Changing an antibody Fv against a Vibrio four helix bundle protein

The target was a four helix bundle protein from Vibrio, with this sequence: MDFERLKVWQKSMLICERVHELFRGSNEFALKDQVFRSALSIPFNIAEGEERFSAKEAIRFLYIAKGSAGELLTQLILSHRLGIIETKDFTQLEASIREVSKMIAGLIRSKSGALR

The starting antibody Fv was: VH: EVQLVESGGDLVKPGGSLKLSCAASRFYFMFRPMSWVRQTPDKRLEWVATIMLKETDKYYPDSVKGRFTISRDNAKNTLYLQMSSLRSEDTAMYYCARNRSRVLAYWGQGTSVTVSS VL: DVVMTQTPLSLPVSLGDQASISCRSSQSLLGDDGNNYLHWYLQKPGQSPKVLMYKASNRASGVSDRFSGSGSGTDFTLKISRVEAEDLGVYFCSQQVSPPITFGAGTKLELK

The two are predicted to dock like this:
């Protein structure tokens, strides 16, 4: 399936857009850079996996994407504790990231089940 | 609609070098593997190179390995093919192609390379 | 390298005929995900190749249902139920199950 049609990829792109919107005015440049990198890594690795020559390799990239989701969540928890983002925005992003993480896990299981 | 426009094809002498470009638009270039495929005068198609999303992951057939280098500039949405040590058998129409789920789904119009003394 | 063998290399037809093109591979094209990574491209006169069929039996967007693909493993067939003038050109099969990507020699569909 083309990765642009995957709901998990689409939702991860929306997370990237929301993160850019929330941090665009922040002067915490080091944290902002880390957040942007972790956010982008999610859809990037989902797409990379879908373009590789085997389901086994695709699964490897999906695990990397799932790890990036966890890294992003940690960075957003810190950002919220530091007052950089408001509780409403953090709660919304947390829910989205956890949903994406669960969808990645489901996709890993689906591709693992298709292996002989 | 995906748009791929190749340029840089020319007449060169054996042993020469040439750099081809492919301008990409109307898709997320950074999220797609990109390929070069050539069509020789006898109309046969030969894959030349593929670069993955991770730009250090590059693949070549033995016929061009060590002589050709594929690269990408995601900021400019541009794919490149650096060719060196050119031979008469490299004479071909060179197509830029976008990979989609392990299919060469979109092809440009091509740029012509002639290697002749 | 996976060798792709197309037959016939030339296929003269009259408009309205059925046409059938064979593609055979030296190795199985079945991926570890259960899909056959065999694709068909059509190159019309004066044009670049365009994807016609992907993963053996799926038509690319905008392709007439007159085209159908079948086969699995090493033997694949492309069929045209009623040849129209727009179908004339060279048909290539190709595999992407493993690098290097390889192509058949092509089948020229042309008028008698």
């Amino acid at each position: 399936m083309d990765f642009e049609r995957l709901k998990v990829w689409q939702k991860s792109m929306l997370i990237c857009e929301r993160v850019h919107e929330l941090f665009r005015g922040s002067n915490e440049f080091a944290l902002k850079d880390q957040v942007f990198r972790s956010a982008l890594s999610i859809p990037f690795n989902i797409a990379e996996g879908e373009e590789r020559f085997s389901a086994k390799e695709a699964i490897r990239f999906l695990y990397i994407a799932k790890g990036s989701a966890g890294e992003l969540l940690t960075q957003l928890i810190l950002s919220h504790r530091l007052g950089i983002i408001e509780t409403k925005d953090f709660t919304q992003l947390e829910a989205s990231i956890r949903e994406v993480s669960k969808m990645i896990a489901g996709l890993i299981r689906s591709k693992s089940g298709a292996l002989r | 609609e995906v748009q791929l426009v190749e340029s840089g094809g020319d007449l060169v002498k054996p042993g020469g070098s040439l750099k081809l470009s492919c301008a990409a638009s109307r898709f997320y270039f950074m999220f797609r593997p990109m390929s070069w495929v050539r069509q020789t005068p006898d109309k046969r198609l030969e894959w030349v190179a593929t670069i993955m999303l991770k730009e250090t992951d590059k693949y070549y057939p033995d016929s061009v390995k060590g002589r050709f280098t594929i690269s990408r500039d995601n900021a400019k949405n541009t794919l490149y093919l650096q060719m060196s040590s050119l031979r008469s058998e490299d004479t071909a129409m060179y197509y830029c192609a976008r990979n989609r789920s392990r299919v060469l789904a979109y092809w440009g119009q091509g740029t012509s390379v002639t290697v002749s003394s | 390298d996976v060798v792709m063998t197309q037959t016939p290399l030339s296929l003269p037809v009259s408009l309205g005929d059925q046409a059938s093109i064979s593609c055979r591979s030296s190795q199985s094209l079945l991926g570890d995900d259960g899909n056959n990574y065999l694709h068909w491209y059509l190159q019309k006169p004066g044009q670049s190749p365009k994807v016609l069929m992907y993963k053996a039996s799926n038509r690319a967007s905008g392709v007439s249902d007159r085209f159908s693909g079948s086969g699995s493993g090493t033997d694949f067939t492309l069929k045209i139920s009623r040849v129209e003038a727009e179908d004339l050109g060279v048909y290539f099969c190709s595999q992407q199950v493993s690098p290097p990507i390889t192509f058949g020699a092509g089948t020229k569909l042309e008028l008698k």

Every structure and binding outcome here came from computed prediction, not from measurement.

The first design changed R to P at position H:32 and D to G at position H:57 (H: and L: mark the antibody's heavy and light chains, target residues have no prefix, and numbering is sequential along each chain). The predicted loss was large. In the parent, meaning the best design so far, H:R32 had formed salt bridges with D2, E4 and E51 and rested against F3, while H:D57 had paired with R52. The variant could not be placed reliably, so the removal of these charge pairs was only a plausible cause.

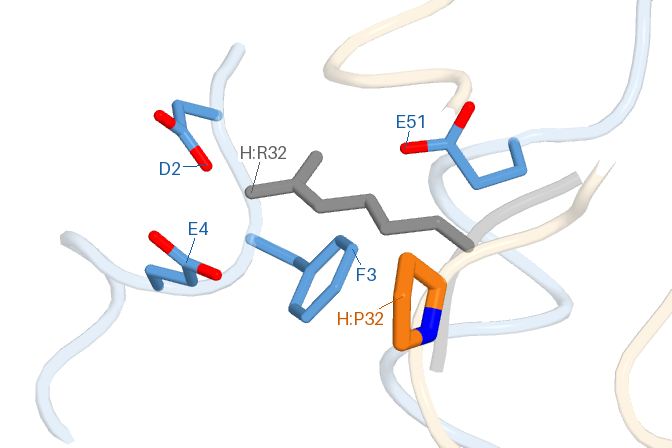
R to P at position H:32, with the old side chain gray, the new one orange, and target residues D2, F3, E4 and E51 blue. Throughout, dashed lines are the polar contacts of just the one model drawn; only those that persist from model to model count as bonds in the text.

The second design changed R to S at position H:32 and D to S at position L:32. The modelled interface deteriorated sharply. L:D32 had lain against S54, A55 and L115 and hydrogen bonded to the backbone of A55 and K56. Short, neutral serine probably replaced neither that carboxylate nor the arginine's reach, although no dependable structure emerged to show it.

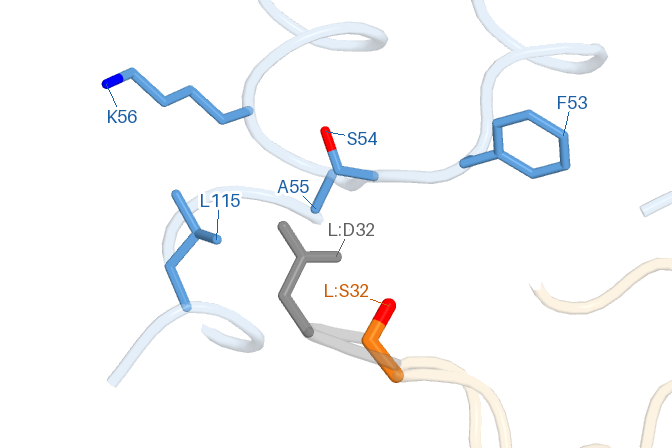
D to S at position L:32, with target residues F53, S54, A55, K56 and L115.

Next came N to D at position L:36 and Q to L at position L:96. The predicted effect was positive, and this design became the parent. The contacts did not explain why: position L:36 had no lasting contact before or after, and L:96 only grazed F53 either way. Elsewhere, H:S101 lost its hydrogen bond to the M1 backbone, and H:D57 came near the similarly charged E48.

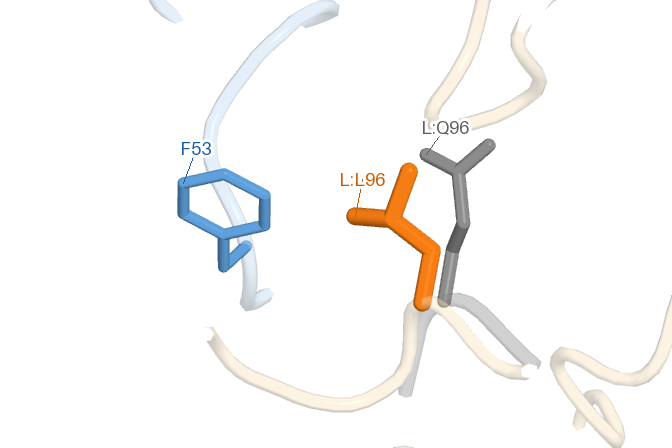
Q to L at position L:96, with target residue F53.

Changing R to L at position H:102 and D to G at position L:32 made the modelled interaction much weaker. H:R102 had packed against F53 and hydrogen bonded to its backbone, while L:D32 had bonded to the backbone of A55, K56 and R116. Neither leucine nor glycine offers a side-chain hydrogen bond, which may have mattered, but the variant's position on the target was uncertain.

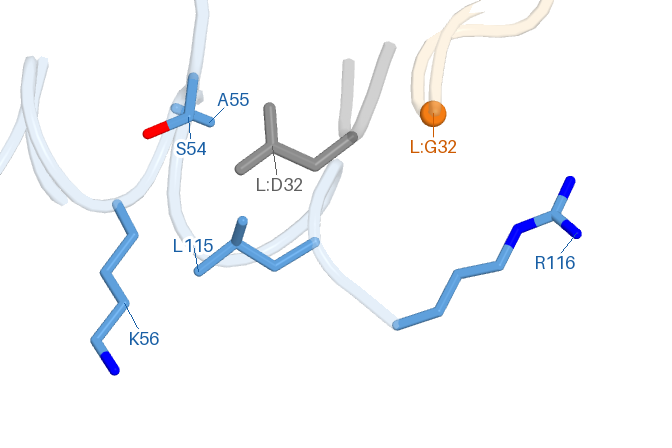
D to G at position L:32, with target residues S54, A55, K56, L115 and R116.

The fifth design combined L to P at position H:53, N to H at position H:99 and R to S at position H:100. The modelled interface improved, and all three changes were carried forward. H:R100 had formed a salt bridge with D2 but also sat near the positive R5. Serine hydrogen bonded to D2 instead, perhaps keeping a useful contact without the repulsion. Proline kept leucine's packing against F44 and E48 but not A47 or E51, and H:99 still only brushed E51. Among other shifts, H:M52 and L:S98 gained contact with F53, so no single change could take the credit.

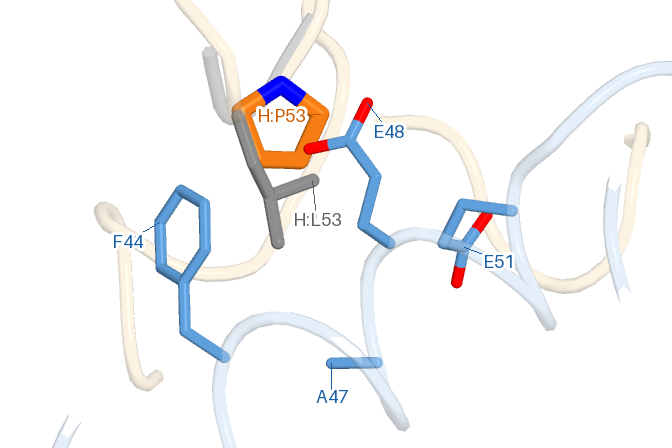
L to P at position H:53, with target residues F44, A47, E48 and E51.

The sixth design changed Y to I at position H:28, D to F at position H:57 and D to I at position L:32. A large predicted loss followed. H:Y28 had covered E4, W9 and M13, whereas isoleucine scarcely reached M13. H:F57 lay against R52 and F61 without the old salt bridge, and L:I32 touched A114 and L115 without the bonds to the A55 and K56 backbone. New nonpolar contacts apparently did not make up for what was removed.

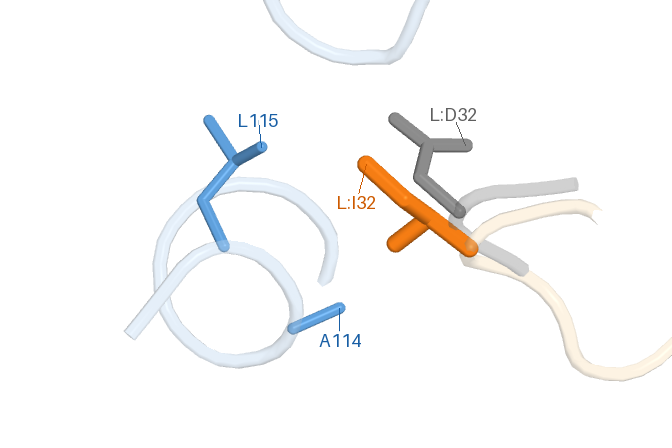
D to I at position L:32, with the old binder laid onto the new pose beside target residues A114 and L115.

With Y to L at position H:28 and L to S at position L:96, the predicted effect was strongly negative. H:L28 kept W9 but lost E4 and M13. L:L96, which in this parent packed against F53, gave way to a serine that hardly met it, and H:M52, H:Y59 and L:S98 also let go of F53. Thinner packing at either site could have been responsible.

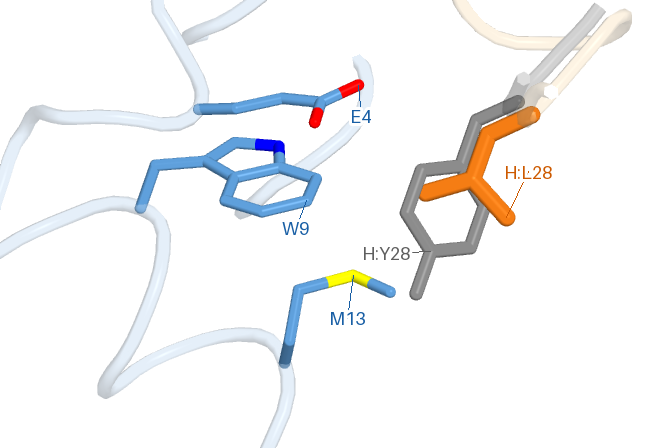
Y to L at position H:28, with target residues E4, W9 and M13.

The eighth design changed P to E at position H:53, D to T at position L:32 and P to A at position L:99. The modelled interaction got far weaker, and no trustworthy arrangement of the complex was found. H:P53 had sat against F44 and E48, where a glutamate might be repelled by the target's acid. The other changes put at risk the hydrogen bonds of L:D32 and the contact between L:P99 and F53.

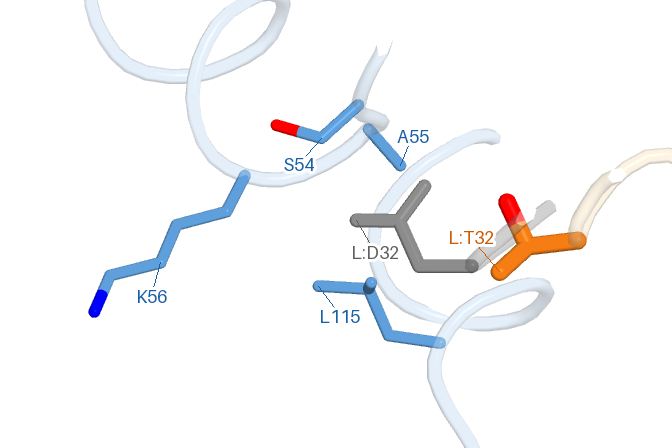
D to T at position L:32, with target residues S54, A55, K56 and L115.

Then came P to A at position H:33, D to H at position H:57 and V to L at position L:97. These brought a predicted gain and formed the new parent. Alanine has the backbone NH that proline lacks, and H:A33 added a backbone hydrogen bond to E51 while still packing against it. H:H57 exchanged the salt bridge with R52 for a hydrogen bond and removed a negative charge near E48. Either could have helped, even though H:R32 lost its bridge to E51. Position L:97 remained at the fringe of F53.

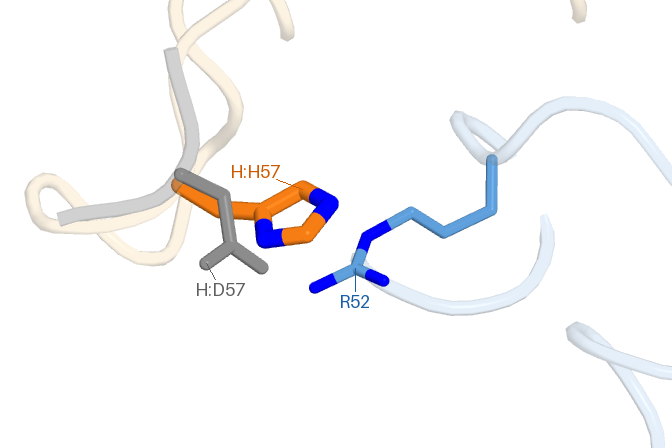
D to H at position H:57, with target residue R52.

The tenth design changed R to K at position H:32, G to N at position L:31 and P to H at position L:99. The modelled interface deteriorated greatly. The direct contacts explained little: lysine kept the bridges to D2 and E4, histidine still met F53, and L:31 lost only a faint touch on R116. The cost may have been indirect, since H:M52 and H:Y59 came away from F53 and H:S101 lost its backbone hydrogen bond to E51.

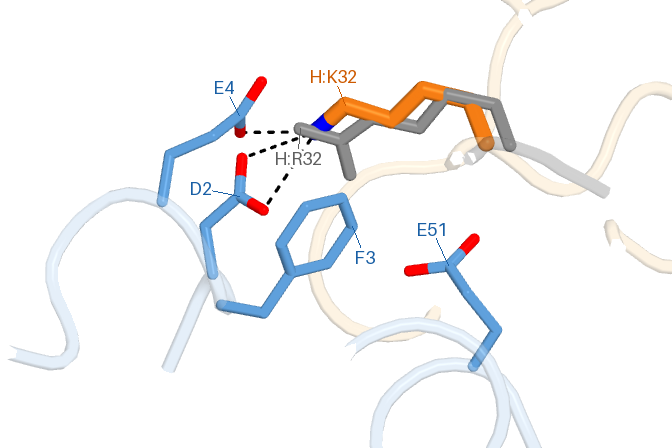
R to K at position H:32, with target residues D2, F3, E4 and E51.

Changing Y to A at position H:59, S to T at position H:100 and G to K at position L:31 gave a large predicted loss. Alanine gave up the tyrosine's packing against F53, which L:K31 only skimmed. Threonine made fuller contact with D2, but neighbouring H:S101 traded its bond to E51 for one to the D2 backbone. Loosening around F53 and E51 was again a possible cause.

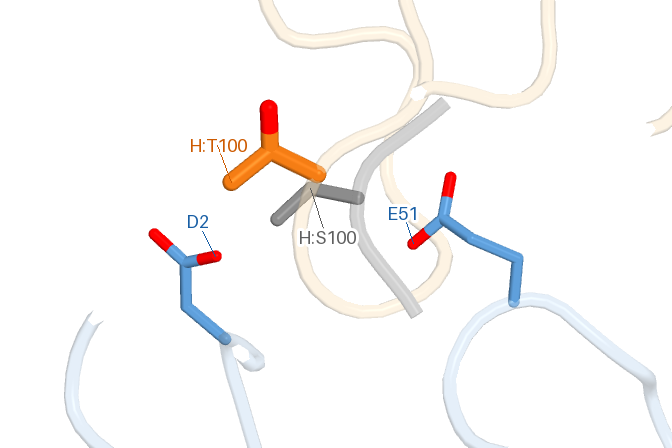
S to T at position H:100, with target residues D2 and E51.

The twelfth design combined R to E at position H:32, A to I at position H:33 and D to Y at position L:33. Its predicted effect was strongly negative. Without a reliable pose, only the parent offered clues. Glutamate would have faced the acidic D2 and E4, and branched isoleucine might have crowded E51. L:D33 had made only glancing contact with A55 and A114.

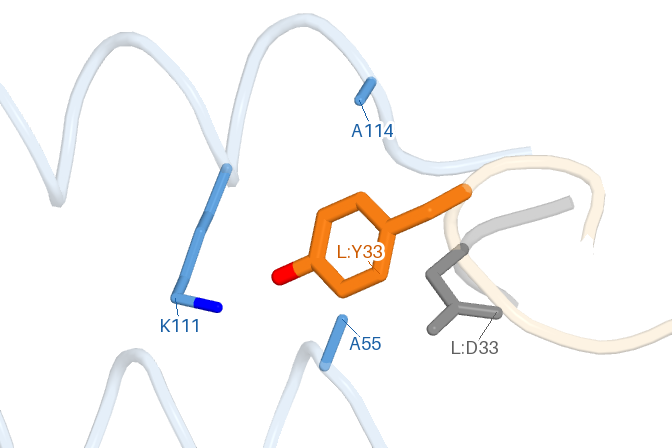
D to Y at position L:33, with the variant laid onto the parent's pose beside target residues A55, K111 and A114.

After changes of F to I at position H:31 and H to R at position H:57, the modelled interaction became much weaker. H:F31 had nestled among F3, W9, M13, L40, P43, F44 and A47, while isoleucine reached only F3 and F44. H:R57 still lay against R52 but replaced a hydrogen bond with adjacent positive charges. Poorer hydrophobic filling and repulsion were both likely contributors.

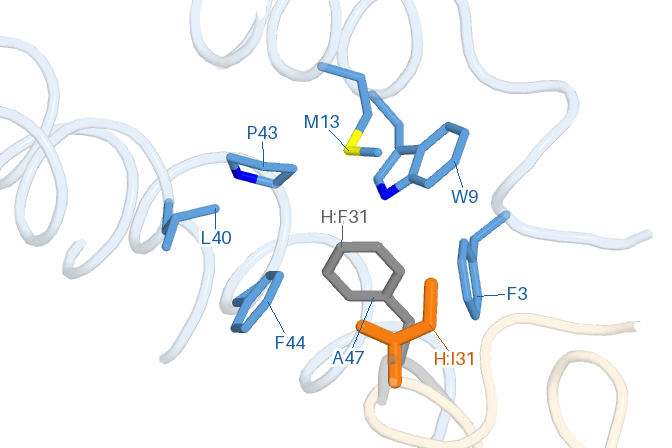
F to I at position H:31, with target residues F3, W9, M13, L40, P43, F44 and A47.

The fourteenth design changed R to H at position H:32, H to E at position H:57 and S to H at position H:100. The result was a predicted loss. H:H32 stayed against F3 but offered only a hydrogen bond to E4 in place of the bridges to D2 and E4. This may have outweighed a new salt bridge from H:E57 to R52 and a hydrogen bond from H:H100 to the D2 backbone.

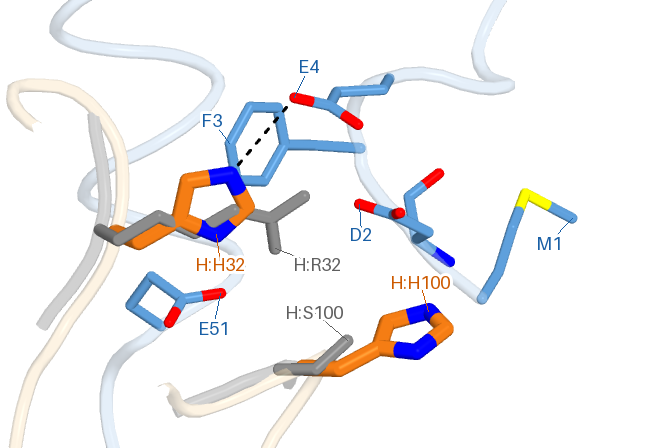
R to H at position H:32 and S to H at position H:100, with target residues M1, D2, F3, E4 and E51.

With R to Y at position H:32 and L to F at position L:30, the predicted effect was about neutral, and the parent was kept. Tyrosine lay along D2, F3 and E4 and hydrogen bonded to the acids, while H:R98 picked up a salt bridge to D2. L:F30 kept the packing against R116 and added a backbone hydrogen bond to it. Together these contacts seemed to compensate for the missing arginine.

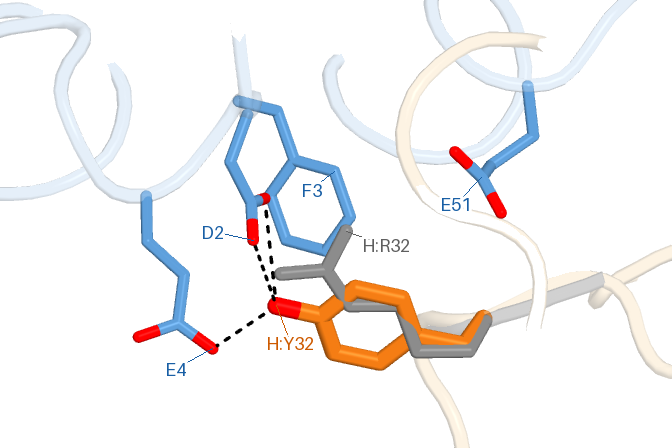
R to Y at position H:32, with target residues D2, F3, E4 and E51.

The sixteenth design changed F to E at position H:31, R to Y at position H:32 and H to Y at position H:99. The modelled interface deteriorated severely, leaving no credible pose. Tyrosine at H:32 had just been tolerated, so suspicion fell on placing a charge in the hydrophobic site of H:F31. A larger ring at H:99, near E51, could also have contributed.

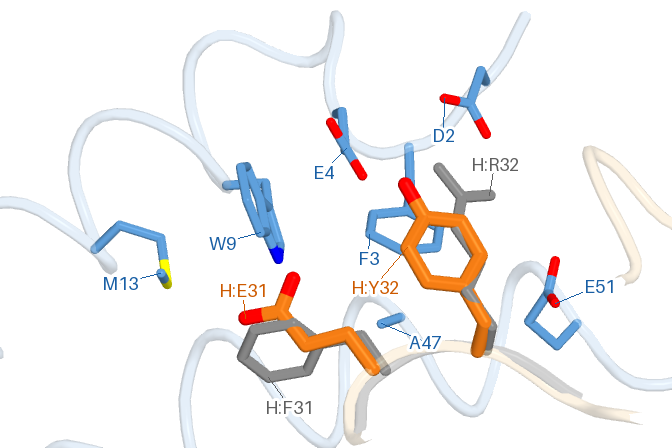
F to E at position H:31 and R to Y at position H:32, with the variant laid onto the parent's pose beside target residues including F3, E4, W9 and M13.

The best design overall was the ninth, a large predicted gain over the start. It carried H:A33, H:P53, H:H57, H:H99, H:S100, L:D36, L:L96 and L:L97, and its complex was predicted with confidence.

Its sequence was: VH: EVQLVESGGDLVKPGGSLKLSCAASRFYFMFRAMSWVRQTPDKRLEWVATIMPKETHKYYPDSVKGRFTISRDNAKNTLYLQMSSLRSEDTAMYYCARHSSRVLAYWGQGTSVTVSS VL: DVVMTQTPLSLPVSLGDQASISCRSSQSLLGDDGNDYLHWYLQKPGQSPKVLMYKASNRASGVSDRFSGSGSGTDFTLKISRVEAEDLGVYFCSQLLSPPITFGAGTKLELK

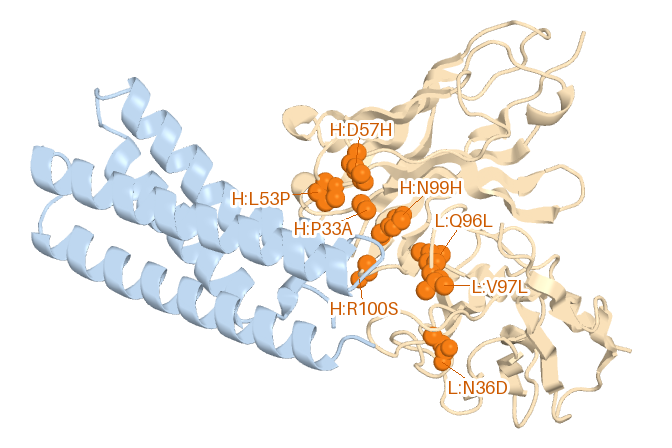
The whole final complex, with the target pale blue, the binder pale orange and the side chains that differ from the start as orange spheres.

Because changes always came in groups, the preferences of individual positions remained inferences. The predictions favored aromatic side chains on the target's hydrophobic face, with H:F31 among F3, W9, M13 and F44, and H:Y28 against W9 and M13. H:M30, never varied, covered L40 and F44. They also favored keeping F53 surrounded by H:M52, H:Y59, H:R102 and L:P99.

At the polar sites, the predictions favored a long hydrogen bond donor at H:32 for D2 and E4, either arginine or, in one combination, tyrosine. They favored aspartate at L:32 for the backbone of A55 and K56, and backbone hydrogen bonds to E51 from the small H:A33 and H:S101. Where the target's charges were mixed, polar residues with little or no charge accompanied predicted gains: histidine at H:57 near E48 and R52, and serine at H:100 near D2 and R5. The changes they argued against were smaller or charged replacements for the aromatics, any tested replacement of L:D32, an acid facing D2 and E4, and an arginine at H:57 facing R52.